Designing a minibinder against a DUF3263 protein from Pseudolysinimonas

The target, a DUF3263 domain-containing protein from Pseudolysinimonas, has this sequence: MSTPHPAEPPSTELDETELRLLAFERAWADRVGNREAAIRAEFGVSSARYYQMLYTLIDSPIAVRHDPLLVRRLQRLRDSRRRARARPFTSNTQDVND

The starting design is a helical minibinder of 83 residues: MSKSVKELLKLLEKITKYSLKGDDPDGAIFTYNIIEKVKENPSYRLTKKQVSGLKDLYKWYYLPAHPSPEEKKRAFKILEEHQ

Structure prediction before any mutation:
């Protein structure tokens, strides 16, 4: 396990929090239960803050190099969510009446 | 912190919560970033794009669960007053 350098961060390595984010996502694929509660228990943050960190991380070239299969899967999940939102928004007649 | 800013933050928290319930983490992140800006600077003014995005998230995720035209009007007025 690499330890981040406090004075000058290595540009080629993930820090401990970033590694924990990927590990949590890797383990979550086989879990059931309350994801918001699990995120709070593991990281001490809201789900919104968690996703902010996760989505920034999976766009990092360092993360892509570190675990390309996991990171590509997370990117595809994010993309699928974005497509689903756009679809329901454009077909909601209640929103059009506003 | 003023009563008006507290009212705005309560609304933003609702939008964040319901974006997550709707499985839209980008909506929650968008709203969370605004919450952080308002907490750091209570005089922060919402941009036109931020107001438009927040209204969209409200209509997508909160309104179907709470279909009150009066509540919607009040929420939109809060957002516009902070633009």
């Amino acid at each position: 396990m690499s330890t981040p350098h406090p004075a000058e961060p290595p540009s080629t390595e993930l820090d401990e929090t970033e590694l924990r984010l990927l590990a949590f996502e890797r383990a979550w694929a086989d879990r059931v239960g309350n994801r918001e509660a699990a995120i709070r228990a593991e990281f001490g943050v809201s789900s919104a803050r968690y996703y902010q960190m996760l989505y920034t991380l999976i766009d990092s070239p360092i993360a892509v190099r570190h675990d390309p299969l996991l990171v590509r899967r997370l990117q595809r999940l994010r993309d699928s969510r974005r497509r689903a939102r756009a679809r329901p928004f454009t077909s909601n007649t209640q929103d059009v009446n506003d | 912190m003023s009563k008006s800013v507290k009212e705005l933050l309560k609304l933003l928290e609702k939008i964040t919560k319901y974006s997550l319930k709707g499985d839209d983490p980008d909506g929650a992140i968008f709203t969370y970033n605004i919450i952080e800006k308002v907490k750091e600077n209570p005089s922060y003014r919402l941009t036109k794009k931020q107001v438009s995005g927040l209204k969209d998230l409200y209509k997508w995720y909160y309104l179907p669960a709470h279909p009150s035209p009066e509540e919607k009007k009040r929420a939109f007025k809060i957002l516009e007053e902070h633009q």

The site is mostly helical. One part includes the target's Ser47, Ala48, Arg49, Tyr51, Gln52 and Tyr55, and the other holds its Arg81, Arg82 and Arg85, followed by a loop bearing Phe89. The binder meets it with the end of helix 1, the following loop, helix 2 and part of helix 3. All structures and outcomes here are model predictions, and none has been checked by experiment. Each variant is made from, and compared with, the best design so far, called the parent.

The first variant changes the binder's Ser43 to Asn and Tyr44 to Lys in a loop, and Glu71 to Ala in helix 4. None of the old residues keeps steady contact with the target. Would it bind better or worse than the starting design? Better, by prediction, and it becomes the parent. The new residues also stay off the target, but the pose shifts, and the binder's Asp24 stops packing on the target's Arg85. The contacts do not explain the gain.

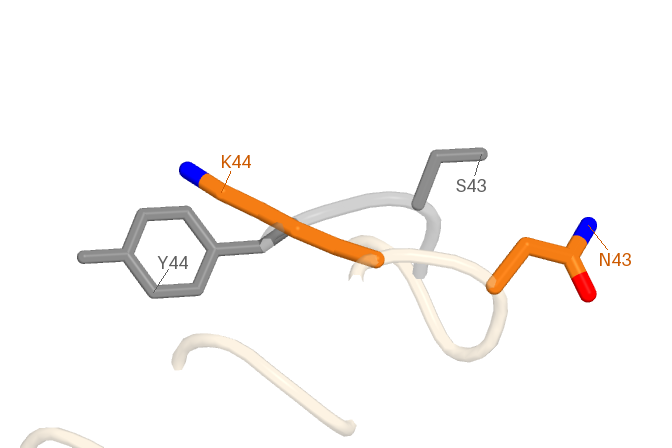
Ser43 to Asn and Tyr44 to Lys, with old side chains gray and new ones orange; target residues, blue in these close-ups, are too distant to appear here. The close-ups each come from a single predicted structure, whose polar contacts are dashed; some don't hold up in repeat predictions, and the text doesn't count them.

The binder's loop residue Asp23 packs on the target's Arg81 and forms a salt bridge with it, while its Lys6 in helix 1 and His82 in helix 4 have no lasting contact. Is changing Lys6 to Glu, Asp23 to Gly and His82 to Asn neutral for binding? No, it is predicted to be highly detrimental, and the parent stays. Gly23 only grazes the arginine, and the other two remain off the target. The lost charge pair is the likeliest cause, perhaps with a looser loop, though the accompanying substitutions may contribute.

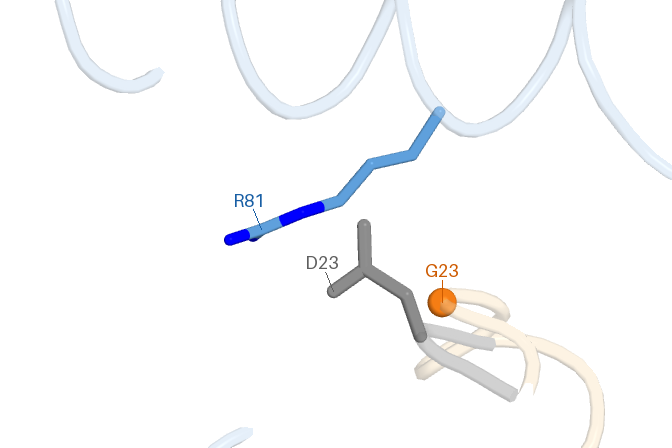
Asp23 to Gly beside the target's Arg81.

In the binder's helix 2, Tyr32 lies against the target's Ala48 and Arg49. Would Tyr32 to Glu leave it binding any differently? Yes, far more weakly in the prediction, so the tyrosine is kept. The model cannot place this variant with confidence. Glutamate might seem a natural partner for arginine, but it lacks the broad ring that can cover an alanine and the hydrocarbon part of an arginine. That packing probably matters more here than charge.

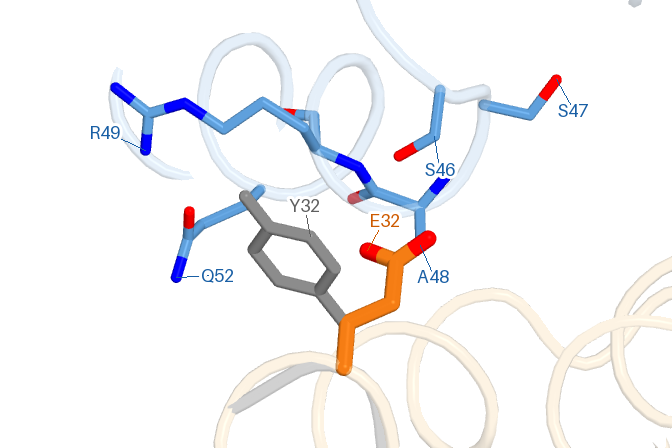
Tyr32 to Glu, overlaid on the parent's pose, with the target's Ser46, Ser47, Ala48, Arg49 and Gln52.

Trp60, in the binder's helix 3, rests on the target's Arg85. Gain, loss or no change from Trp60 to Lys? A predicted gain, and this variant is the new parent. Lys60 makes a hydrogen bond to the backbone of that arginine, and the binder's Asp24 packs on the arginine again. A slender, flexible side chain can apparently reach a backbone oxygen, and it may leave the aspartate more room than tryptophan does.

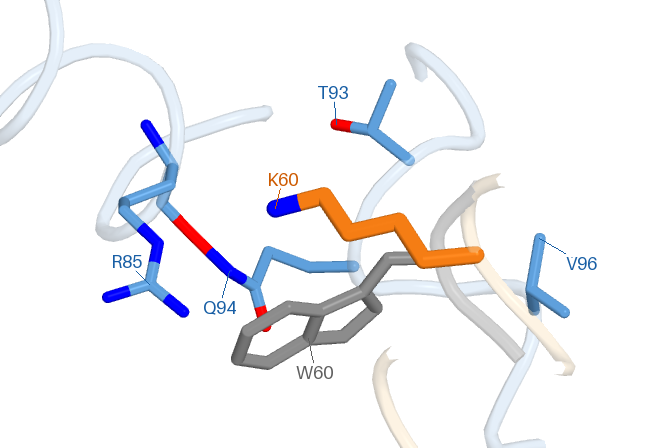
Trp60 to Lys near the target's Arg85, Thr93, Gln94 and Val96.

Now the binder's Lys10 goes to Glu and Thr16 to Glu in helix 1, and Lys60 goes to Arg. Lys10 has no regular partner, Thr16 just brushes the target's Ala48, and Lys60 holds the backbone bond just described. Should this set go into affinity maturation? Yes, it is predicted to boost binding, and all three are carried forward. Glu16 packs on the target's Ala48 and Arg60 trades the hydrogen bond for packing on the target's Phe89, while Glu10 stays clear. The binder's Tyr32 loses a contact with the target's Gln52. Longer side chains may fill out the interface, and arginine's flat end suits an aromatic ring, but the credit cannot be divided.

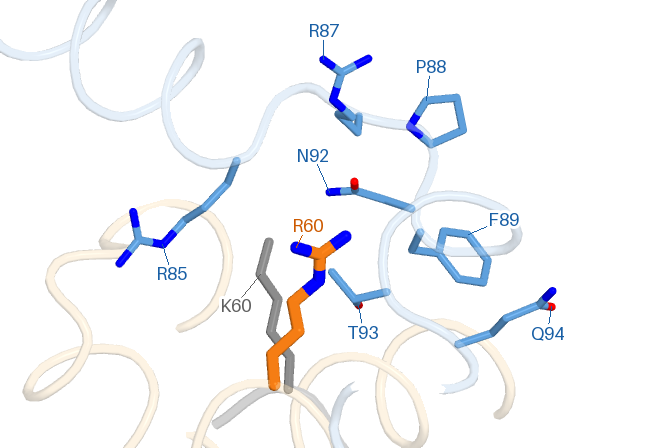
Lys60 to Arg among the target's Arg85, Arg87, Pro88, Phe89, Asn92, Thr93 and Gln94.

Ala28, in the binder's helix 2, makes only glancing contact with the target's Ala48. Would Ala28 to Thr be a gain or a loss? Neither, as modelled, and the parent is retained. Thr28 does pack on that alanine, but the binder's Glu16 comes off it. The binder's Leu20 exchanges the target's Tyr51 for its Glu36, and the binder's Ile29 leaves the target's Tyr55. The added bulk seems to rearrange contacts with no net benefit.

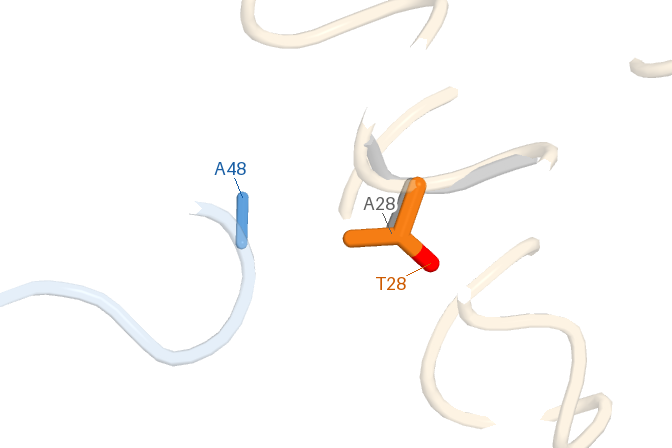
Ala28 to Thr next to the target's Ala48.

The binder's Val5 in helix 1, Glu40 in helix 2 and Lys59 in helix 3 all lack a consistent target contact. Would a variant with Val5 to Thr, Glu40 to Ala and Lys59 to Glu bind better or worse than the parent? Neither; the prediction is about the same, and it is not adopted. Glu59 skims the target's Phe89 and the others stay away, so these positions probably lie outside the working interface.

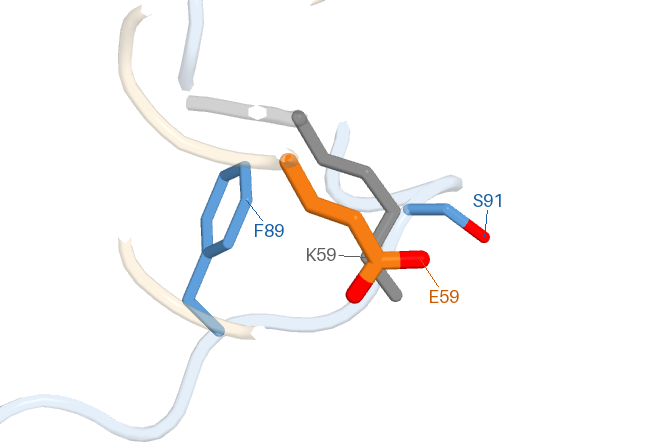
Lys59 to Glu with the target's Phe89 and Ser91.

The binder's Ser52, in helix 3, also has no stable partner on the target. Is Ser52 to Tyr a neutral change? Yes, it is predicted to be neutral, and the serine stays. Even the much larger tyrosine finds no steady contact, so its ring presumably has little to add.

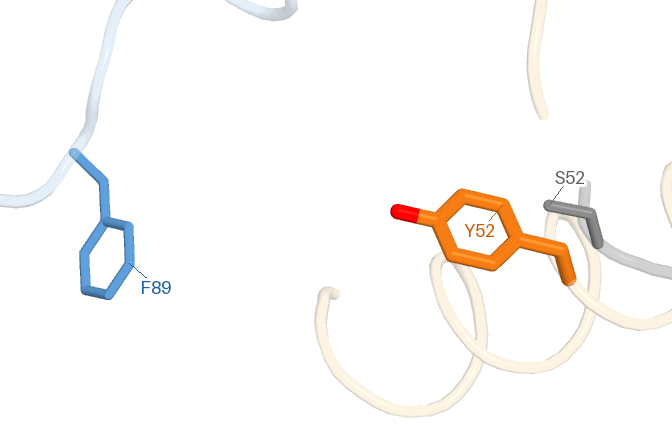
Ser52 to Tyr with the target's Phe89.

Leu20, in the binder's helix 1, packs against the target's Ser47 and Tyr51. Would Leu20 to Gln make any difference? Yes, binding is predicted to be weaker, and the leucine remains. Gln20 keeps the contact with the serine but loses the tyrosine. A polar amide is probably a poorer match for that aromatic ring than a branched hydrocarbon.

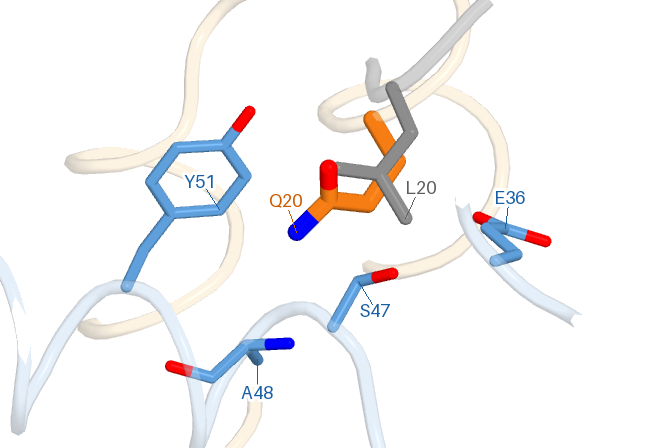
Leu20 to Gln facing the target's Glu36, Ser47, Ala48 and Tyr51.

The next variant takes the same Leu20 to Asn, along with Asp56 to Ser and Arg60 to Lys in the binder's helix 3, where both old residues pack on the target's Phe89. Gain, loss or no change? A large predicted loss, leaving the parent in place. No reliable pose emerges. Lysine serves well at position 60 in an earlier parent, so suspicion falls more on the short, polar Asn20 and the smaller Ser56, or on disturbing both ends of the interface together.

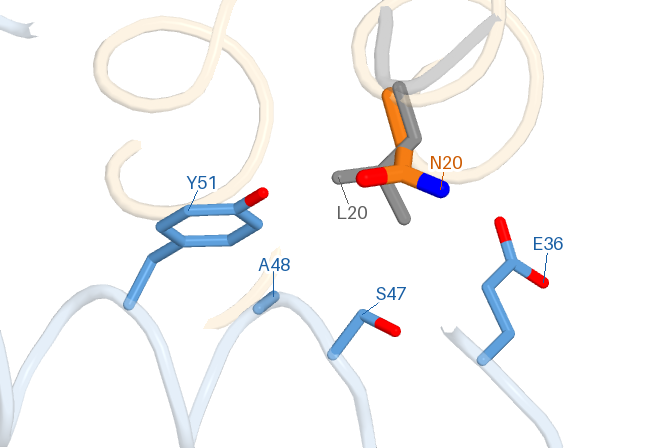
Leu20 to Asn, overlaid on the parent's pose, with the target's Glu36, Ser47, Ala48 and Tyr51.

Consider Glu16 to Ala, Ser52 to Leu and Tyr61 to Leu in the binder. Glu16 sits on the target's Ala48, Ser52 is off the target, and Tyr61, in helix 3, lightly touches the target's Arg85. Should these go into affinity maturation? No, they are predicted to undermine binding severely. The complex has no dependable arrangement. Alanine would shorten the reach of position 16, and Tyr61 may help support the binder's own fold, but neither idea is tested separately.

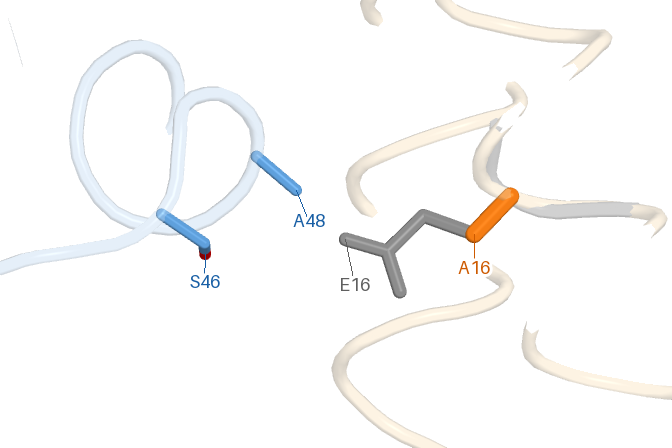
Glu16 to Ala, overlaid on the parent's pose, beside the target's Ser46 and Ala48.

The binder's Lys59 holds no steady contact in the parent. Would Lys59 to Arg be a gain or a loss? Neither one, by prediction, so the lysine stays. Arg59 reaches the target's Asp95 and packs on it. That residue is near the end of the target chain, where a contact may be too peripheral to count for much.

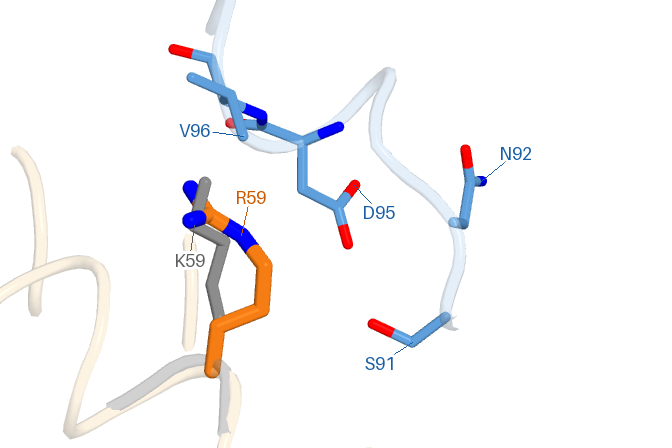
Lys59 to Arg near the target's Ser91, Asn92, Asp95 and Val96.

Another variant changes Pro25 to Val, Asp26 to Tyr and Tyr32 to Trp, all in the binder's helix 2. On the target, Pro25 packs against Tyr51, Tyr55 and Arg81; Asp26 packs against Tyr55 and Arg82, forming a salt bridge with the latter; and Tyr32 covers Ala48 and Arg49. Would it bind better or worse? Far worse, the model predicts, and it is set aside. Its placement on the target is uncertain. Losing a rigid proline and a charge pair while adding bulk could spoil a close fit, though no single substitution can be blamed.

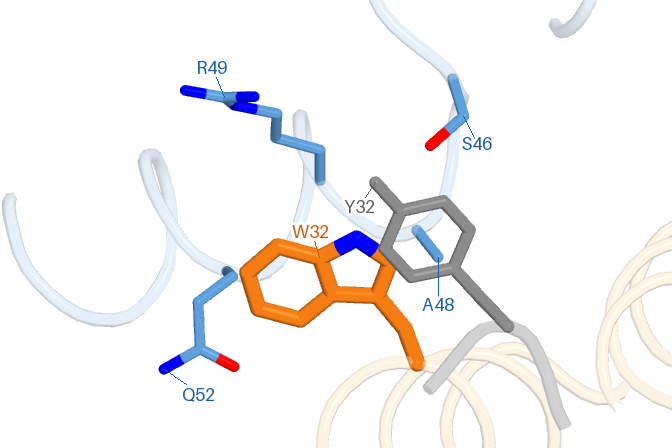
Tyr32 to Trp with the target's Ser46, Ala48, Arg49 and Gln52.

The binder's loop residue Asp24 forms a salt bridge with the target's Arg85, its Glu16 rests on the target's Ala48, and its Ser52 has no partner. Is Glu16 to Phe with Asp24 to Gly and Ser52 to Asp neutral? No, the prediction is strongly detrimental, and the parent stands. The model settles on no convincing pose. Glycine cannot make the salt bridge and may loosen the loop, while phenylalanine could crowd the target's helix; either might be responsible.

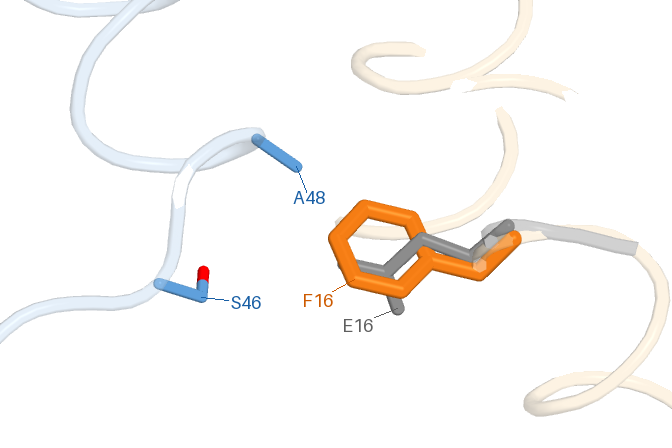
Glu16 to Phe, overlaid on the parent's pose, beside the target's Ser46 and Ala48.

Next the binder's Leu20 goes to Gln, Asp26 to Ile and Tyr61 to Glu. On the target, Leu20 touches Ser47 and Tyr51, Asp26 touches Tyr55 and pairs with Arg82, and Tyr61 grazes Arg85. Would this variant bind any differently? Yes, far more weakly by prediction, and it is dropped. It cannot be positioned reliably. Gln20 alone costs less, so the other substitutions probably deepen the loss, plausibly because isoleucine cannot balance an arginine's charge.

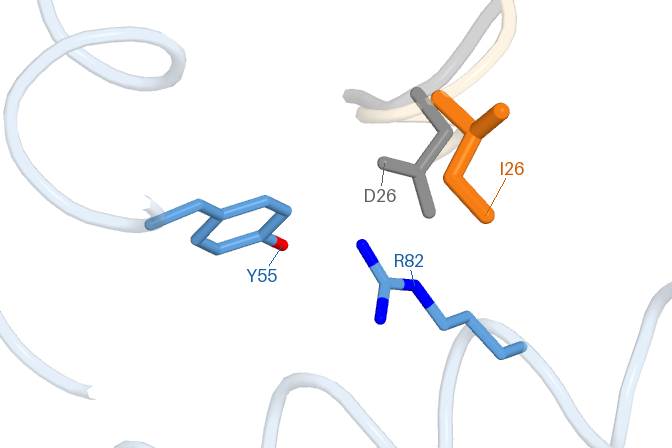
Asp26 to Ile, overlaid on the parent's pose, with the target's Tyr55 and Arg82.

Take Leu20 to Thr, Asp24 to Arg and Asp26 to Ala in the binder. The leucine lies on the target's Ser47 and Tyr51, and the aspartates pair with its Arg85 and Arg82, respectively. Gain, loss or no change? A heavy predicted loss, and the parent is unchanged. No trustworthy pose is found. Both acidic partners are gone, a positive charge is brought toward the target's arginines, and position 20 offers less nonpolar surface, all of which probably work against binding.

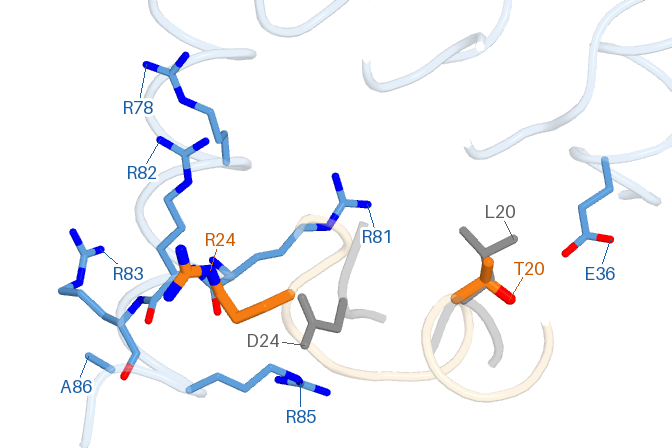
Asp24 to Arg and Leu20 to Thr, overlaid on the parent's pose, with the target's Glu36, Arg78, Arg81, Arg82, Arg83, Arg85 and Ala86.

The best design overall is the fifth variant, which differs from the start by Lys10 to Glu, Thr16 to Glu, Ser43 to Asn, Tyr44 to Lys, Trp60 to Arg and Glu71 to Ala. It is predicted to bind far better than the start, with a confidently modelled interface. Its sequence is: MSKSVKELLELLEKIEKYSLKGDDPDGAIFTYNIIEKVKENPNKRLTKKQVSGLKDLYKRYYLPAHPSPEAKKRAFKILEEHQ

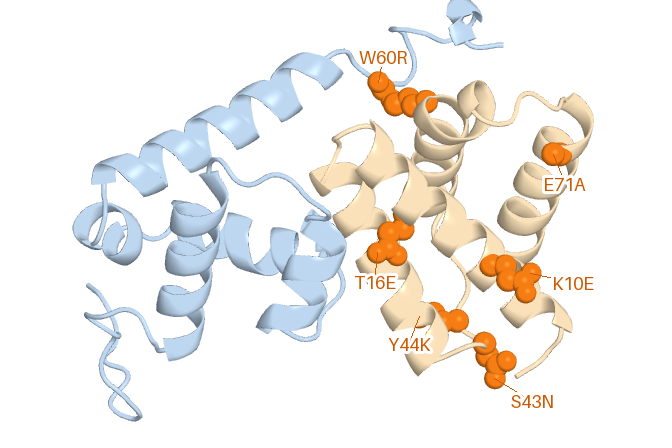
The final complex, with the target pale blue, the binder pale orange and side chains that differ from the start as orange spheres.

The predictions favor a binder that meets this target's arginines with acids and its tyrosines with nonpolar side chains. The binder's Asp23, Asp24 and Asp26 pair with the target's Arg81, Arg85 and Arg82, respectively. Every variant that removes one of these aspartates fares far worse, although always alongside other substitutions. The binder's Leu20, Pro25 and Ile29 pack on the target's Tyr51, the latter two also on its Tyr55. The binder's Tyr32 covers the target's Ala48 and Arg49, and its Asn33 hydrogen-bonds to the target's Gln52. Single substitutions give direct support for leucine at position 20 and tyrosine at 32.

At the edges, the predictions favor a long, flexible, basic residue at binder position 60 over tryptophan. In the best design, Arg60 joins Asp56 on the target's Phe89, and the binder's Glu16 reaches the target's Ala48. Extra bulk at binder positions 28 and 52, or a new contact from 59, brings no predicted gain. The changes to avoid are a polar residue in place of Leu20, an acid in place of Tyr32, and any that strip or reverse the negative charge facing the target's arginines.